# Reading a nanobody interface on thioredoxin

Target, thioredoxin from Opitutaceae: MESTSSLVSHATVADFASVALDASADRLVLVDFWAGWCGPCKAMSPVLDEIASTHPDTVKVVKVDVDSEQKLALDHGIRALPTLLLIKDRAVVKQLVGLQSAAAISEAVAAA

Starting nanobody: EVQLVESGGGLVQAGGSLRLSCVASGISSGLEGMAWYRQPPGNERDWVATIFSLGKLLADSVKGRFTVSRDNAKNTLYLQMNSLEPEDTATYYCWDMQNFIWGQGTLVTVSS

Folding the sequences together gives this model.
Amino acid sequence: MESTSSLVSHATVADFASVALDASADRLVLVDFWAGWCGPCKAMSPVLDEIASTHPDTVKVVKVDVDSEQKLALDHGIRALPTLLLIKDRAVVKQLVGLQSAAAISEAVAAA
Amino acid sequence: EVQLVESGGGLVQAGGSLRLSCVASGISSGLEGMAWYRQPPGNERDWVATIFSLGKLLADSVKGRFTVSRDNAKNTLYLQMNSLEPEDTATYYCWDMQNFIWGQGTLVTVSS
């Protein structure tokens, strides 16, 4: 049984290091900076869910709501939504800005 | 099509105040992810302030002097600039975080 909390989780400033950075030692972590008012962000969400569910042993999705986690967004230099950070071994290895297709995200994941 | 038009710039003496406006058109959902940037002469654009649905952030260099606000009924973003210094001289731009649209800019010149 897999739950959304093990494949997709929401981060705050308090737990980001654990759920995203520490986790990136075992799986590629996709950090999705989003907001509830952001249409393109909502359009990308099911694509990320599918990628996580298809690759549960190698990919984890972490979502950061910039409305509630403004400092986390600022600290990561987030200027546009959505923004996807690919994190491996505690380092950002790729940044994708704006709405991305499933193909674009899958290509970035494979190359990481 | 989203368009952003800034106004309210001009020449002001140090210590003075200005209010910049950014009127948005083509937006149906309100102004939930908007920012102000400024470009000093001969320099790169610097972040000034961001307004979200639940809060606001300001750059350290302008905290206590600038305030960002919006009026959704008028589709207008504001930057209230007080205690202006010559270092605040720049072209000021508004930015829509989800639509990836810049305004044309409005020039602020602060003389000593």

The target site combines loop residues (W37, C38, V66, D67, I78 to L81, G98), helix residues (P40, Q70, A73, L74) and V97 on a strand. Numbering is sequential along each chain, rather than following an antibody scheme.

All structures and effects on binding come from a structure prediction model's assessment of the interface, not from measurement. Each design mutates the baseline, the best binder so far, and is compared with it.

## The CDR1 and CDR2 side

Design 1. What happens when the binder's CDR2 takes F52M and L54K?

Result: The modelled interaction gets stronger, and both mutations enter the baseline. Binder M52 keeps the phenylalanine's packing on target V66 and Q70 and also reaches W37 and D67. Binder K54 retains leucine's packing and backbone hydrogen bond with target D67, adding a salt bridge to D65 and a hydrogen bond to S68. Elsewhere, binder G55 gains a backbone hydrogen bond to target Q70, while binder M97 loses target A80. Lysine plausibly suits this acidic patch, but either mutation could supply the gain.

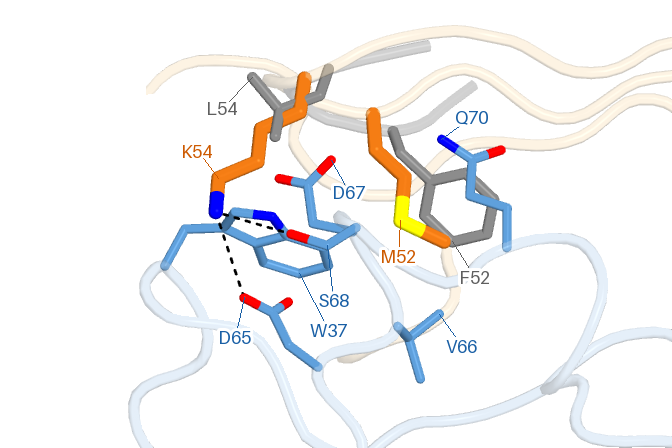
F52M and L54K near target W37, D65, V66, D67, S68 and Q70, with old side chains gray, new ones orange and target residues blue. Only one of the repeated predictions is pictured each time, with dashes for its possible hydrogen bonds; some don't hold up in repeat predictions, and the text doesn't count them.

Design 2. How does the binder fare with E32L in CDR1 and K54N in CDR2?

Result: It ranks far lower, and the model cannot place it reliably. In the baseline, binder E32 rests on target W37 and binder K54 pairs with target D65. Both charges are removed together, so neither mutation can be singled out.

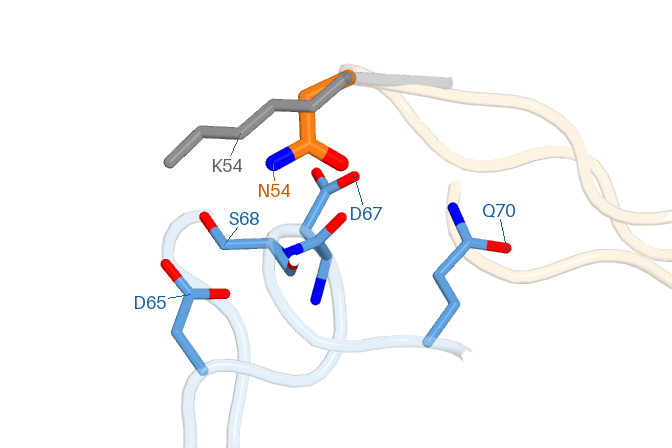
K54N overlaid on the earlier design's pose, with target D65, D67, S68 and Q70.

Design 3. What does G55N do in CDR2?

Result: The modelled interaction gets much weaker. Glycine's backbone hydrogen bond to target Q70 gives way to asparagine packing there and bonding to the D67 backbone. Binder Q98 reaches target P40, but binder K54 loses its salt bridge to target D65 and its backbone bond to D67. The loop may need glycine's flexibility or small size.

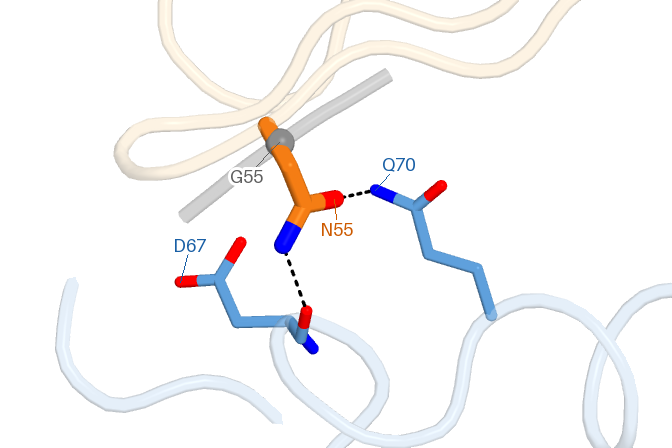
G55N beside target D67 and Q70.

Design 4. How do M52Y and L57V, both in CDR2, compare with the baseline?

Result: The design outperforms it in silico, and both mutations are carried forward. Binder Y52 packs on target V66 and Q70, giving up methionine's contacts with W37 and D67. The shorter V57 keeps target Q70 but loses L74, while binder M97 regains target A80.

Binder S53 loses a hydrogen bond to target D67, and binder K54 loses its links to target D65 and S68, so that salt bridge is evidently dispensable. A rigid ring may fit this surface better, but the contacts do not explain the gain.

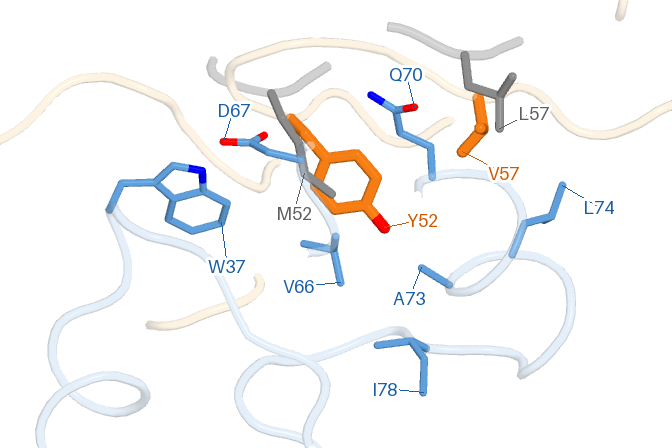
M52Y and L57V among target W37, V66, D67, Q70, A73, L74 and I78.

Design 5. What follows from E32M in CDR1 together with S53R in CDR2?

Result: The design underperforms badly in silico and has no dependable docked structure. Baseline E32 lies against target W37, and baseline S53 makes a backbone hydrogen bond to target D67. Arginine might seem a match for aspartate, but it may be too bulky here; the methionine could equally be responsible.

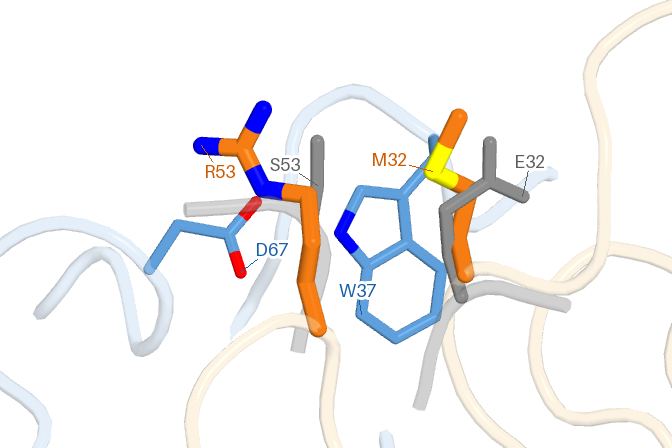
S53R and E32M with target W37 and D67.

## Both flanks of target W37

Design 6. What is the effect of Y52Q in CDR2 with Q98E in CDR3?

Result: The ranking falls steeply, and the binder's placement becomes uncertain. The mutations remove the binder's ring from target V66 and Q70 and put a negative charge where glutamine packed on target W37 and C38. Either could be unfavorable on these largely nonpolar surfaces.

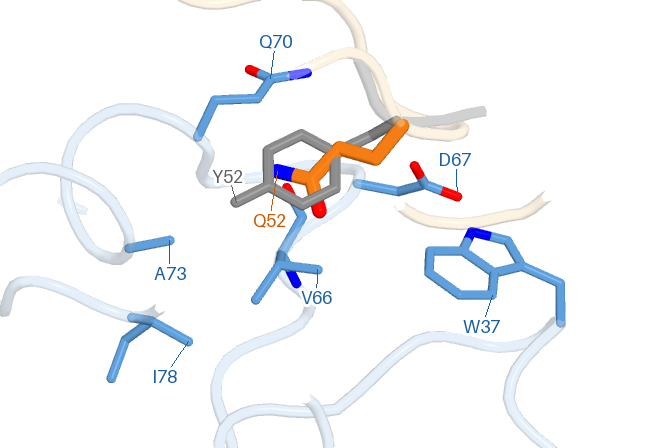
Y52Q laid onto the earlier design's pose, near target W37, V66, D67, Q70, A73 and I78.

Design 7. Where do the CDR2 mutations S53N and V57L leave the binder?

Result: It ranks lower. Binder N53 keeps serine's backbone hydrogen bond to target D67, and binder L57 adds target L74 to valine's contact with Q70. Restoring that hydrophobic contact is not enough to improve this pair, and the contacts leave the decline unexplained.

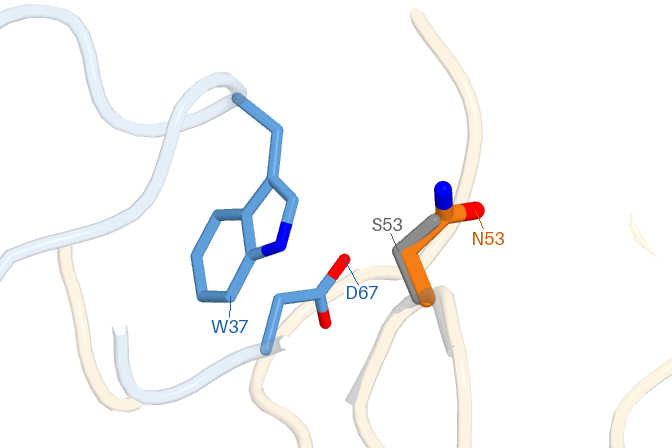
S53N next to target W37 and D67.

Design 8. What does E32Y alone do in CDR1?

Result: The modelled interaction weakens sharply. Tyrosine packs on target W37, as glutamate did. Binder M97 gains packing on target L81, but binder K54 loses its backbone hydrogen bond to target D67. In this baseline, the ring may shift how the neighboring loop sits.

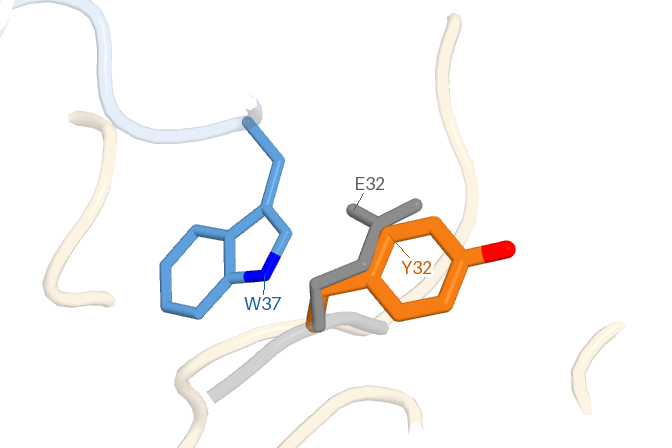
E32Y and target W37.

Design 9. How does the binder respond to F100G in CDR3?

Result: It ranks far below the baseline, with no trustworthy binding pose. Binder F100 covers target A80, V97 and G98, and glycine has no side chain to replace it. Lost hydrophobic packing is the likely cause, perhaps compounded by a looser loop.

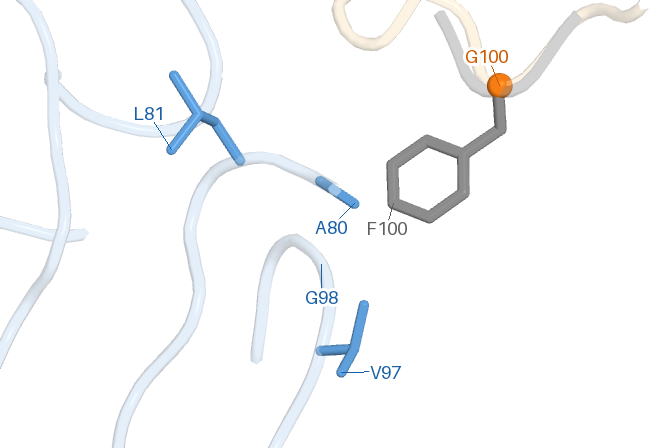
F100G overlaid on the earlier design's pose, with target A80, L81, V97 and G98.

Design 10. What comes of Q98V in CDR3?

Result: The modelled interaction strengthens, and this design becomes the baseline. Binder V98 keeps glutamine's packing on target W37 and C38 and adds P40. Binder Y52 and S53 now also pack on target W37. A compact nonpolar side chain appears to suit this patch and may let CDR2 settle against the tryptophan.

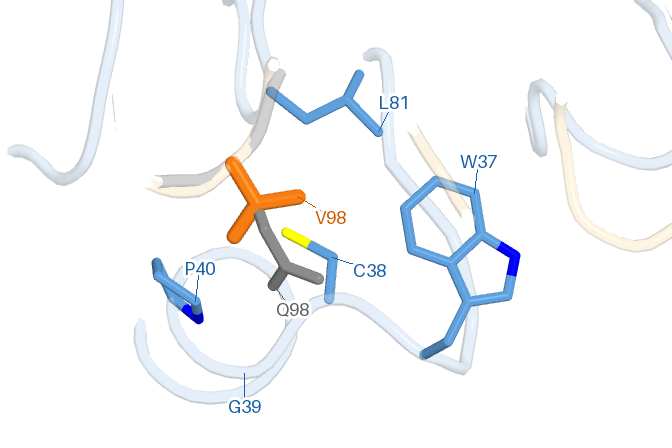
Q98V among target W37, C38, G39, P40 and L81.

Design 11. What happens with K54D in CDR2?

Result: The design ranks much lower, and no convincing complex emerges. Baseline K54 packs on target D67 and bonds to it through the backbone. Aspartate brings a negative charge toward target D67 and nearby D65, so repulsion is a reasonable inference.

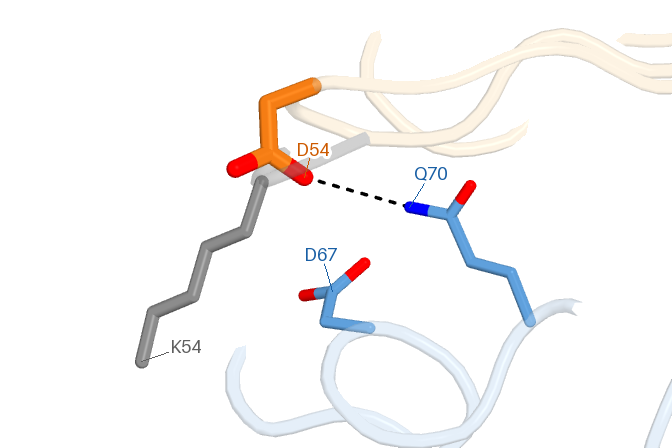
K54D beside target D67 and Q70.

Design 12. How does E32Y fare in the baseline that carries V98?

Result: The ranking is essentially unchanged, so E32 stays. Tyrosine again takes over glutamate's packing on target W37, this time with no other contacts shifting. The baselines of designs 8 and 12 differ only at binder position 98, which suggests that valine there makes the interface more tolerant of this mutation.

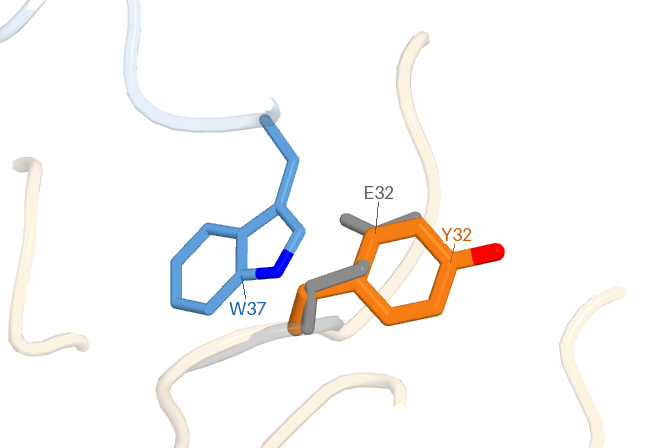
E32Y alongside target W37.

Design 13. What do G33N in CDR1 and K54R in CDR2 do together?

Result: They underperform by a wide margin in silico, leaving the pose unresolved. Binder G33 only grazes target W37, while binder K54 sits on target D67. Arginine preserves the positive charge, so its bulkier tip or a new side chain at position 33 may be the trouble.

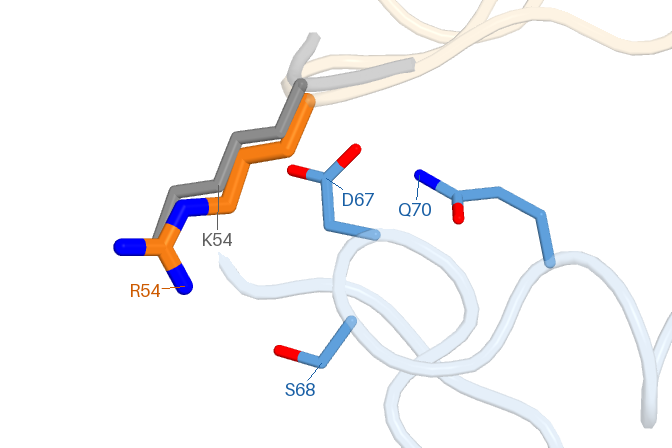
K54R laid onto the earlier design's pose, near target D67, S68 and Q70.

Design 14. What if E32Y in CDR1 is paired with N99R in CDR3?

Result: The design ranks about level with the baseline, and neither mutation is kept. Binder Y32 packs on target W37 as glutamate does. Neither asparagine nor arginine at binder position 99 touches the target consistently, which probably explains why the added charge makes little difference.

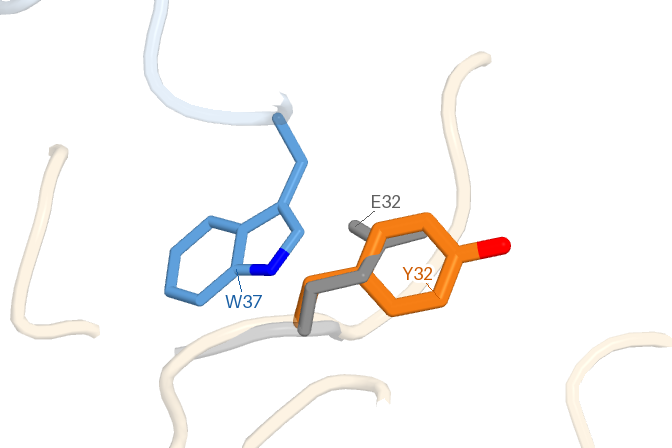
E32Y shown with target W37.

Design 15. How does Y52L in CDR2 compare?

Result: The modelled interaction gets weaker. Leucine keeps target W37 and Q70 but trades V66 for D67. Binder S53 gains a hydrogen bond to target D67 and binder K54 one to S68, while S53 leaves target W37. The added polar contacts apparently do not make up for the packing that tyrosine supports.

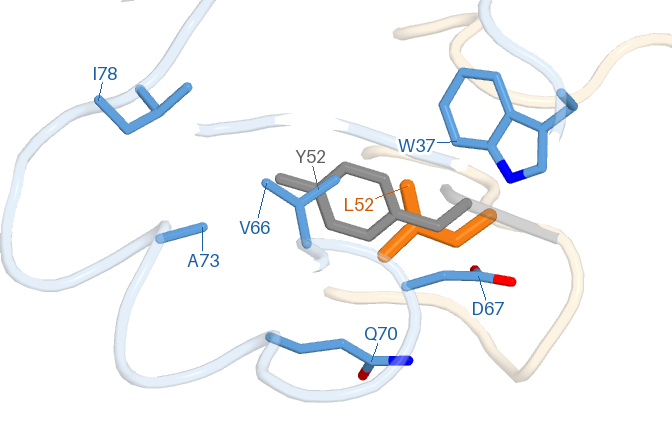
Y52L among target W37, V66, D67, Q70, A73 and I78.

Design 16. What is the outcome of V98F in CDR3?

Result: The ranking drops a long way, and the model finds no reliable placement. Binder V98 fits against target W37, C38 and P40. Phenylalanine is also nonpolar but much larger, so the space probably limits side-chain size.

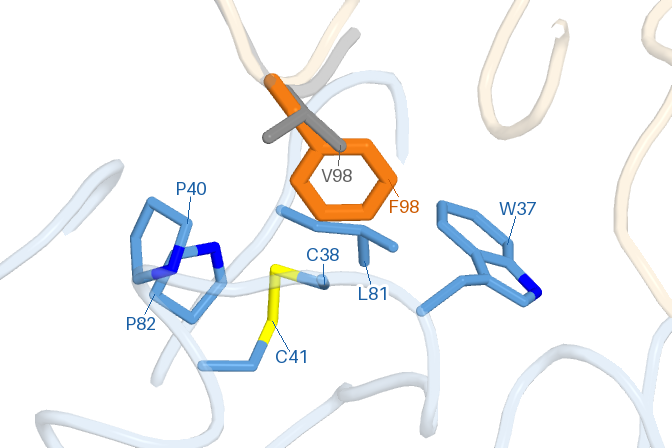
V98F overlaid on the earlier design's pose, with target W37, C38, P40, C41, L81 and P82.

Design 17. How does the binder take G33Y in CDR1 with Y52W in CDR2?

Result: It underperforms heavily in silico, and its position on the target is uncertain. Baseline G33 just brushes target W37, and baseline Y52 packs on target W37, V66 and Q70. Both mutations add bulk near the target's tryptophan, so crowding from either or both is plausible.

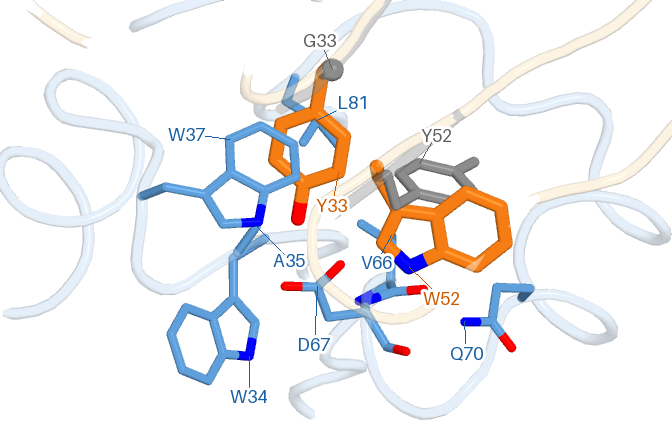
Y52W and G33Y laid onto the earlier design's pose, near target W34, A35, W37, V66, D67, Q70 and L81.

## Around target R79

Design 18. What happens when G55V in CDR2 accompanies W95I in CDR3?

Result: This design ranks far lower and yields no credible pose. Baseline G55 now makes only marginal contact with target Q70, while binder W95 hydrogen-bonds to the backbone of target R79. Isoleucine's side chain cannot make that bond, and valine restricts the loop's backbone; either might be costly.

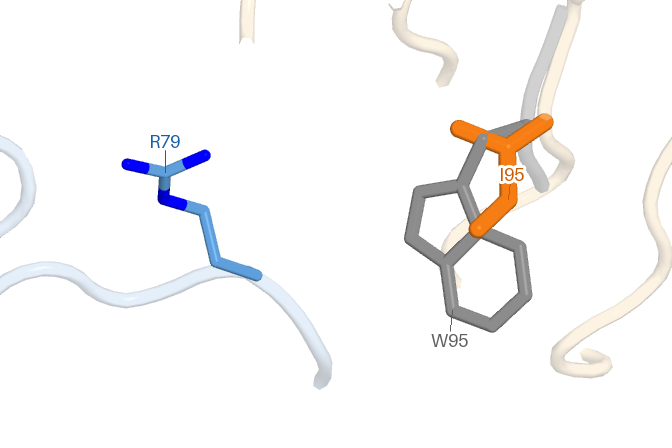
W95I overlaid on the earlier design's pose, beside target R79.

Design 19. What does W95E alone do in CDR3?

Result: The modelled interaction becomes much weaker. Tryptophan's hydrogen bond to the backbone of target R79 disappears, and glutamate scarcely reaches that residue. Despite the opposite charges, no salt bridge forms. The position seems to need tryptophan's bulk, its hydrogen-bond donor, or both.

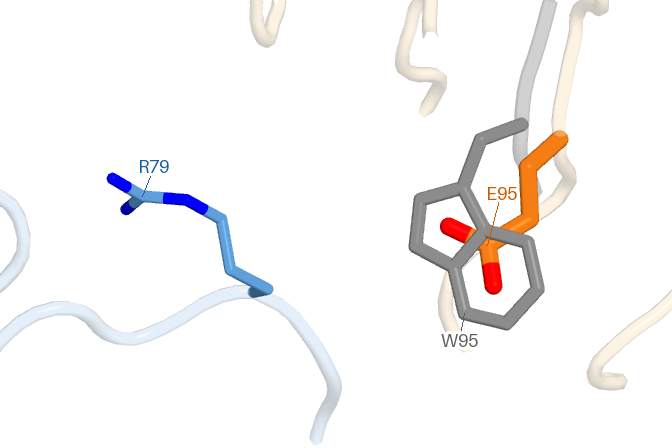
W95E next to target R79.

## What this target wants from a binder

The best binder overall is design 10. It differs from the start by F52Y, L54K, L57V and Q98V, ranks far above it, and has a confidently predicted interface.

Final sequence: EVQLVESGGGLVQAGGSLRLSCVASGISSGLEGMAWYRQPPGNERDWVATIYSKGKVLADSVKGRFTVSRDNAKNTLYLQMNSLEPEDTATYYCWDMVNFIWGQGTLVTVSS

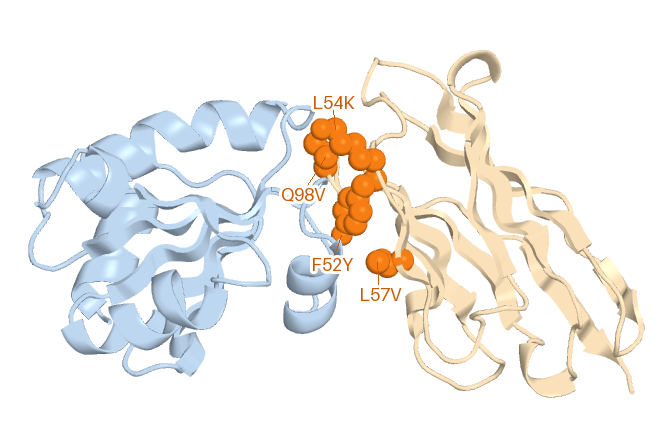
The whole final complex, with the target pale blue, the binder pale orange and side chains that differ from the start as orange spheres.

The predictions favor closely fitted packing around target W37. In the binder, that means a compact nonpolar valine at 98, against target W37, C38 and P40, and tyrosine rather than leucine at 52, against target W37, V66 and Q70. Binder S53 and K54 supply backbone hydrogen bonds to target D67, and the flexible G55 is best retained. Lysine at 54 and valine at 57 each arrive with another mutation, so their separate contributions are uncertain.

Along target R79 to L81, the predictions favor keeping binder W95 for its bond to the R79 backbone and the large hydrophobic F100 over target A80, V97 and G98. Binder M97 packs along this stretch and pairs backbones with target L81. The binder's framework contributes Y37 against target R79 and W47 against target L74 and R79. Those two and M97 are never mutated, so their importance is inferred from contacts alone.

The modelled results argue against an acidic residue at binder position 54 or 95, a large ring at 98, and stripping the side chain from 100. Larger residues at binder positions 33 and 53 are suspect, though tested only in pairs. With V98 present, the binder tolerates Y32, alone or with R99, without predicted benefit. Fit seems to matter more here than added hydrogen bonds or charge pairs.